# Redesigning a nanobody against the UPF0250 protein Sbal223_1087

The starting design is a 120-residue nanobody (VHH) with no reliably predicted position on its target, the UPF0250 protein Sbal223_1087 from Shewanella baltica. All structures and outcomes described here come from computation, not experiment.

Target sequence: MLDTKFDELMDFPCAFPFKVVGEAHETLTDKVVAVVQKHAPGDYSPSTKTSSKGSYHSITIRVTVTSKDHIEILYTELAAIEGVRRVL

Starting design: EVQLVESGGGVVQPGGSLRLSCAASGFTISDYFMYWYRQAAGIERELIAAILWDGGTLYVDSVKGRFTISRDNSENTMYLQMNSLRAEDTGLYYCATHTLEGRGGGLGYWGQGTLVTVSS

Residues are numbered sequentially along each chain, not by an antibody convention. Each mutant is made from the parent sequence, meaning the best design so far.

## Thr99→Tyr

This change puts a large aromatic side chain into the binder's CDR3, where Thr99 has no assignable contacts. The binder with Thr99→Tyr is predicted to bind about as avidly as the parent sequence. Its placement remains uncertain, and threonine is retained.

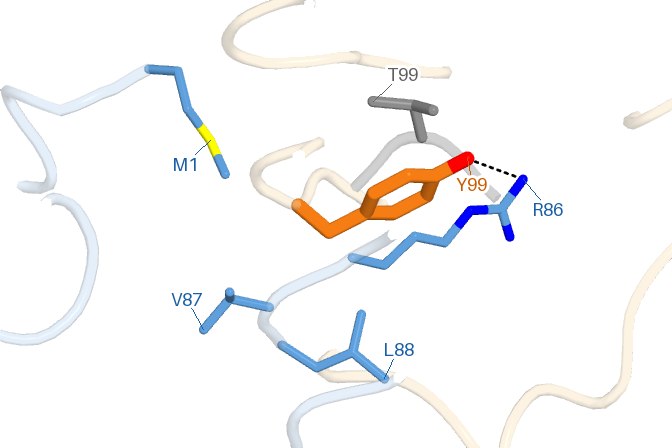
Thr99→Tyr, with the old binder overlaid on the new pose, showing the old side chain in gray, the new one in orange and target Met1, Arg86, Val87 and Leu88 in blue. Dashes in these pictures mark polar contacts in a single prediction; the discussion ignores those that don't recur across predictions.

## Tyr32→Asn/Leu58→Phe

Here CDR1 loses an aromatic ring and CDR2 gains one, at positions with no known partners. The mutant's modelled binding roughly parallels that of the parent sequence. No dependable pose emerges to explain the result, and neither change is kept.

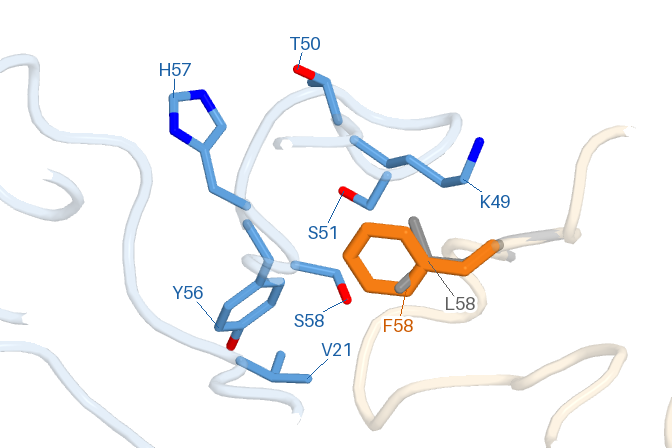
Leu58→Phe, with the old binder overlaid on the new pose, near target Lys49, Thr50, Tyr56 and His57.

## Leu58→Thr/Arg103→Tyr

Leu58 in CDR2 becomes smaller and more polar, while Arg103 in CDR3 trades its charge for a ring. Neither has defined contacts in the parent sequence. The predicted effect on affinity is detrimental. Without a reliable structure, the loss cannot be traced to either change, and both are discarded.

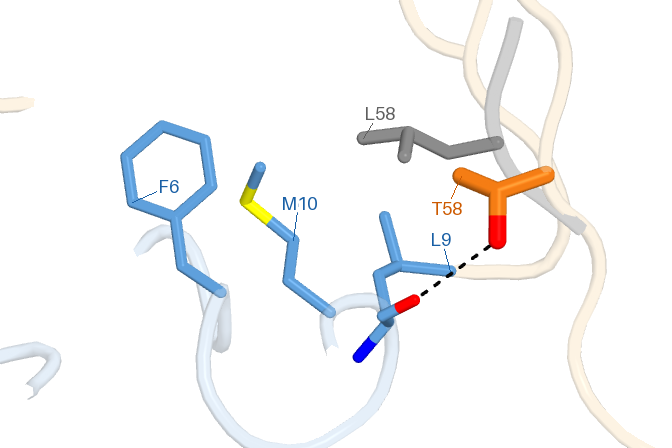
Leu58→Thr beside target Phe6, Leu9 and Met10.

## Trp53→Ala/Tyr59→Val

Two aromatic CDR2 residues, their partners undetermined, give way to small aliphatic ones. Compared with the parent sequence, the pair is expected to produce looser binding. Lost aromatic surface is a plausible cause, but the pose is too uncertain to confirm it. The parent sequence stands.

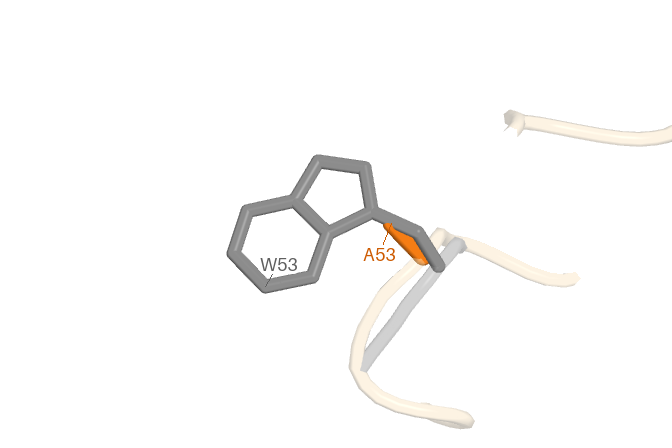
Trp53→Ala, with the old binder overlaid on the new pose and no target residue near enough to be drawn.

## Phe33→Tyr/Leu52→Ile

These changes add a hydroxyl to Phe33 in CDR1 and move the branch point of Leu52 in CDR2, again with no established contacts. The mutant is computed to be about on par with the parent sequence. It still has no settled position and is set aside.

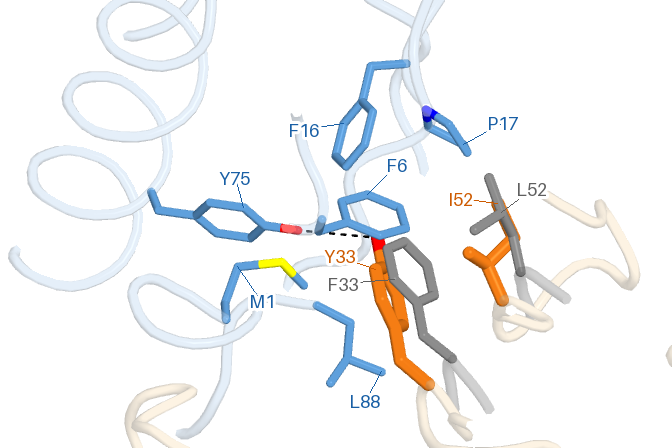
Phe33→Tyr/Leu52→Ile with target Phe6, Phe16, Pro17 and Leu88.

## Leu58→Phe

Leu58 in CDR2, whose partners remain unknown, now becomes phenylalanine on its own. Predicted binding is essentially unchanged. The larger side chain does not resolve the placement, and leucine stays.

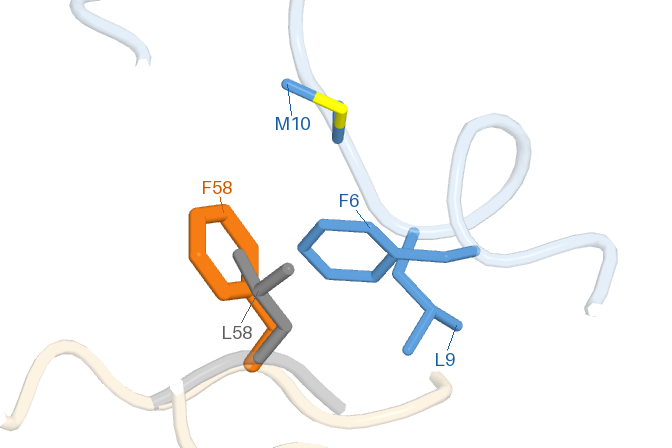
Leu58→Phe beside target Phe6, Leu9 and Met10.

## His98→Ser

His98, near the start of CDR3 and without assignable contacts, exchanges its ring for a small hydroxyl-bearing side chain. The binder with His98→Ser is predicted to bind more avidly than the parent sequence.

A defined pose now appears, although Ser98 itself makes no consistent contact with the target. The benefit is therefore probably indirect: histidine may crowd the base of the loop, whereas serine lets it take a shape that fits. This mutant becomes the parent sequence.

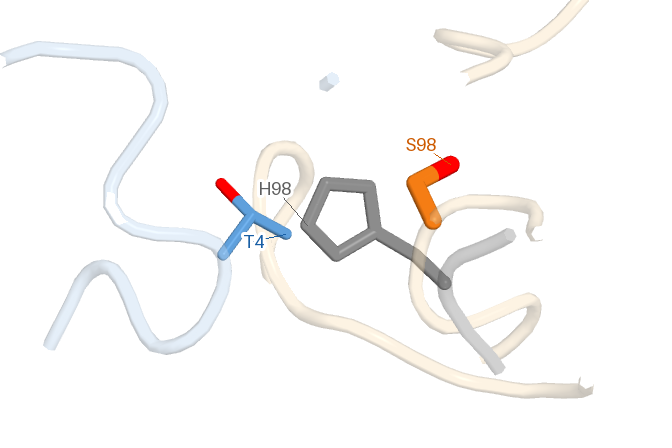
His98→Ser with target Thr4.

## Trp53→Ile/Leu107→His

Trp53 in CDR2 hydrogen-bonds to the backbone of target Pro17 and lies against Pro17, Phe18, Lys19, Thr60 and Leu88. Leu107 in CDR3 rests on target Thr4. With isoleucine and histidine in their places, the mutant's modelled binding underperforms that of the parent sequence.

The pose becomes uncertain again. Isoleucine has neither the broad face nor the hydrogen-bond donor of an indole, which may explain the loss, though Leu107→His could also contribute. Neither change is kept.

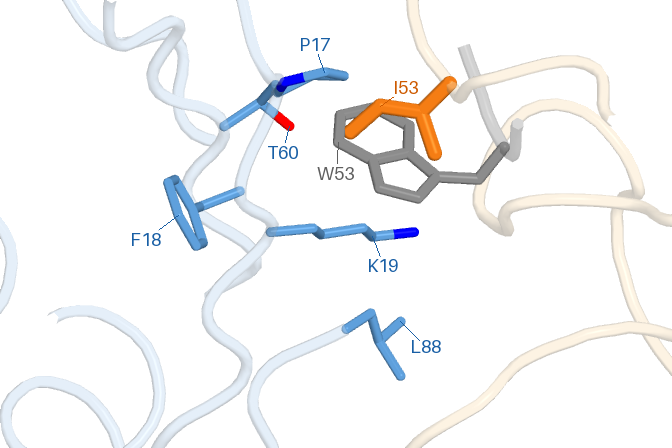
Trp53→Ile among target Pro17, Phe18, Lys19, Thr60 and Leu88.

## Phe33→Gln

Phe33 in CDR1 nestles against target Phe6 and Phe16, and this change replaces its ring with a polar amide. The predicted effect on affinity is strongly detrimental, and the binder can no longer be placed reliably.

Glutamine is presumably a poor partner for two nonpolar rings, because burying its amide costs hydrogen bonds to water. Tyrosine, which preserves the ring, carried no evident cost earlier, though in a double mutant with no defined pose. Phe33 is retained.

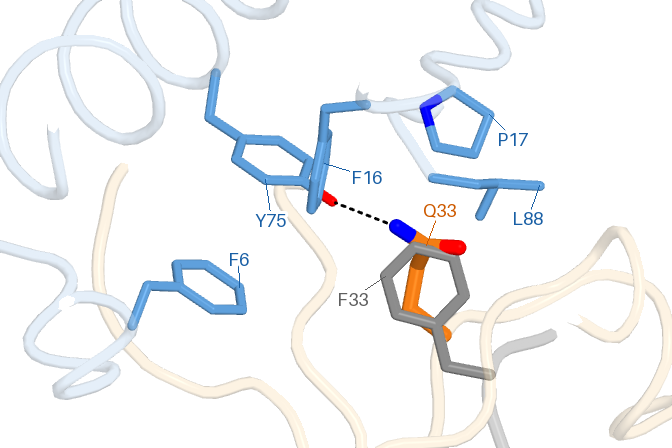
Phe33→Gln with target Phe6, Phe16, Pro17, Tyr75 and Leu88.

## Tyr32→Asn/Gly106→Asp

Tyr32 in CDR1 hydrogen-bonds to target Arg86 and leans on Arg86 and Leu88, while Gly106 in CDR3 only grazes target Thr4. Compared with the parent sequence, Tyr32→Asn/Gly106→Asp is predicted to produce much tighter binding.

Asn32 keeps the hydrogen bond to Arg86, which now also bonds to binder Ser98 and the backbone of Thr99. Binder Phe33 gains contact with target Leu88, while Trp53 loses target Phe18. Asp106 lies near target Asp3, a normally unfavorable pairing of like charges.

The smaller Asn32 may give Arg86 room to engage CDR3, and replacing glycine may stiffen that loop, but the two contributions cannot be separated. Both changes enter the parent sequence.

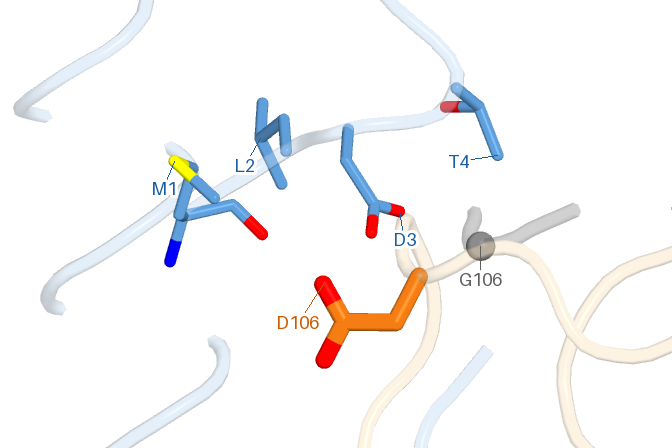
Gly106→Asp beside target Met1, Leu2, Asp3 and Thr4.

## Glu101→Gln/Asp106→Asn

Two CDR3 acids become neutral amides: Glu101, which forms a salt bridge with target Arg85, and Asp106, which sits near target Asp3. The mutant is computed to be a slightly better binder than the parent sequence.

Gln101 only brushes target Arg85 and Arg86, and Asn106 lightly touches the target's first four residues. Relief of charge repulsion may narrowly outweigh any cost of losing the salt bridge. Both changes are carried forward.

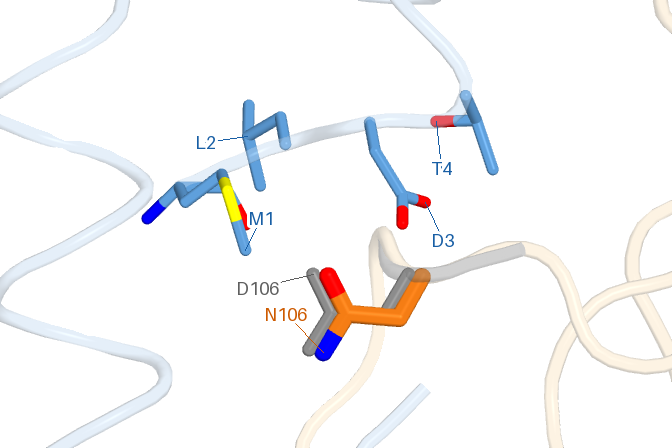
Asp106→Asn beside target Met1, Leu2, Asp3 and Thr4.

## Asn106→Gly

This change restores glycine in CDR3, removing a side chain that merely skims target Met1 through Thr4. Predicted binding is impaired.

Gly106 still grazes target Asp3 and Thr4, but three hydrogen bonds disappear: binder Ser98 to target Arg86, and the backbones of binder Gly105 and Leu107 to Thr4 and Asp3, respectively. A new backbone bond from binder Asp31 to Arg86 and a salt bridge from binder Lys64 to target Asp11 evidently do not compensate. Glycine probably leaves the loop too flexible, which also fits the earlier gain with aspartate here. Asn106 stays.

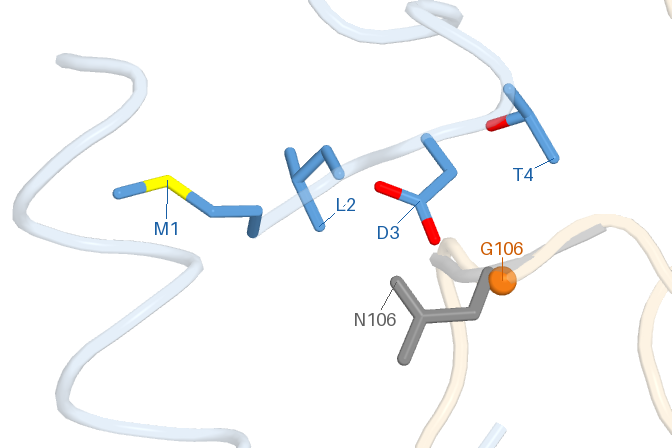
Asn106→Gly beside target Met1, Leu2, Asp3 and Thr4.

## Thr99→Ser/Gln101→Glu

In CDR3, Thr99 bonds to target Arg86 through its backbone, and Gln101 makes only glancing contact with target Arg85 and Arg86. The binder with Thr99→Ser/Gln101→Glu is expected to bind about as avidly as the parent sequence.

Ser99 preserves the backbone bond, and Glu101 restores the salt bridge to Arg85. Arg86 gains a bond to the backbone of binder Asp31 but loses the one to Ser98, and binder Trp53 parts from target Leu88. These shifts may cancel, or the salt bridge may be worth little. Neither change is adopted.

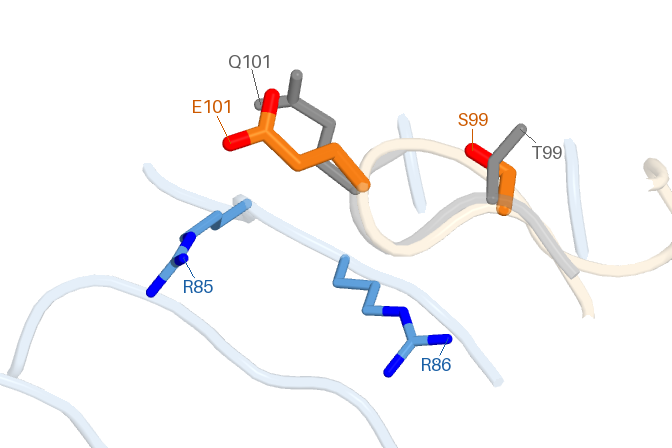
Thr99→Ser/Gln101→Glu with target Arg85 and Arg86.

## Ser98→His/Asn106→Gly

Two CDR3 residues revert to their starting identities: Ser98, which hydrogen-bonds to target Arg86, and Asn106, which brushes the target's N-terminus. The mutant's modelled binding falls far short of that of the parent sequence.

No reliable pose remains. Since Asn106→Gly alone costs less and preserves the pose, histidine is the likely source of the added damage, consistent with crowding at the loop's base. The parent sequence is retained.

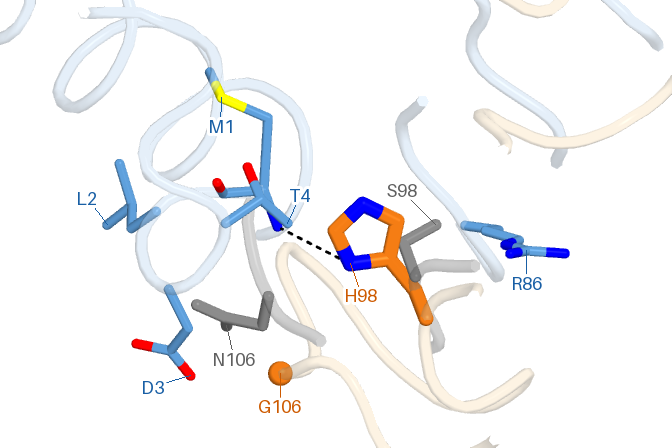
Ser98→His/Asn106→Gly with target Met1, Leu2, Asp3, Thr4 and Arg86.

## Leu58→Phe/Asn106→Gly

Leu58 in CDR2 sits against target Leu9 and Met10, while Asn106 in CDR3 skims the target's N-terminus. With phenylalanine and glycine in their places, the mutant is predicted to be a far poorer binder than the parent sequence.

The binder adopts a different pose, with Phe58 against target Lys49 to Ser51 and Tyr56 to Ser58, and Gly106 bonded backbone to backbone with target Val87. The ring may fit poorly at Leu9 and Met10, particularly with a loosened CDR3. Its earlier neutrality came in a design with no settled interface to disturb. Both changes are discarded.

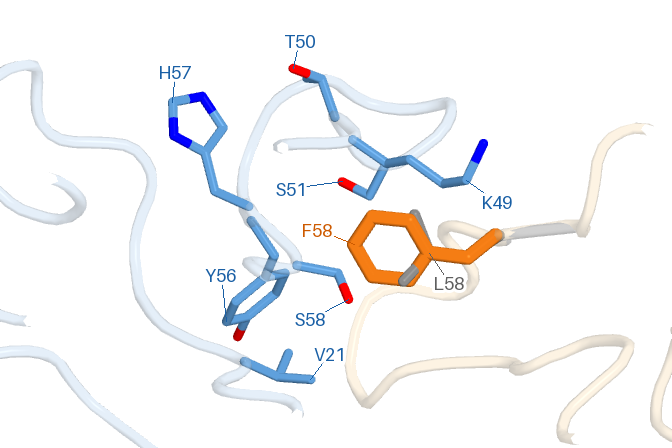
Leu58→Phe, with the old binder overlaid on the new pose, near target Lys49, Thr50, Ser51, Tyr56, His57 and Ser58.

## The resulting design

The best design carries Tyr32→Asn/His98→Ser/Glu101→Gln/Gly106→Asn. It has a confidently modelled interface and is predicted to bind far better than the starting design.

Final sequence: EVQLVESGGGVVQPGGSLRLSCAASGFTISDNFMYWYRQAAGIERELIAAILWDGGTLYVDSVKGRFTISRDNSENTMYLQMNSLRAEDTGLYYCATSTLQGRGGNLGYWGQGTLVTVSS

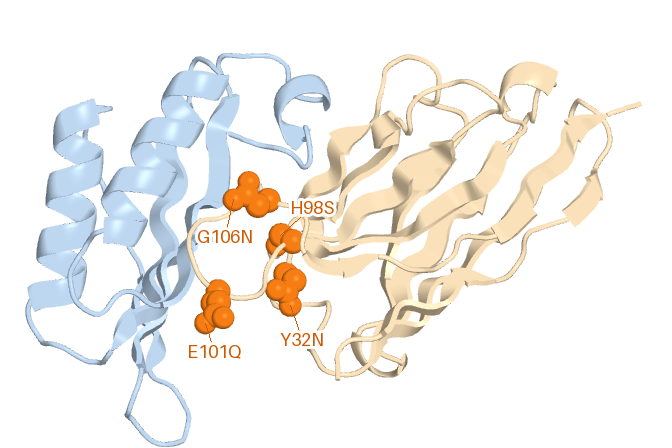
The whole final complex, with the target in pale blue, the binder in pale orange and side chains that differ from the start as orange spheres.

## What this target wants from a binder

The predictions favor a nonpolar patch built around two aromatic residues. Binder Phe33 meets target Phe6, Phe16 and Leu88, while Trp53 covers target Pro17, Lys19, Thr60 and Leu88 and bonds to the Pro17 backbone. Binder leucines 47, 52 and 58 extend the patch over target Phe6, Leu9, Met10 and Pro17. Alongside it, binder Tyr35 and Tyr37 hold target Thr4, and Asp54 pairs with target Arg62.

They also favor a hydrogen-bond network around target Arg86, supplied by the small polar side chains of binder Asn32 and Ser98 and the backbones of residues 99 and 100. Further along CDR3, Gly102, Gly104, Gly105 and Leu107 offer backbone bonds to target Arg85, Val87, Asp3 and Thr4, and Arg103 forms a salt bridge with target Glu72. Neutral asparagine is the preferred residue tried at binder position 106, probably because it steadies the loop without repelling target Asp3. A charge at position 101 appears dispensable.

The models argue most clearly against histidine at binder position 98, glutamine in place of the ring at 33, and glycine at 106. With less certainty, because the evidence comes from paired changes, they also discourage shrinking Trp53, replacing Leu58 or Arg103, and placing an acid beside target Asp3.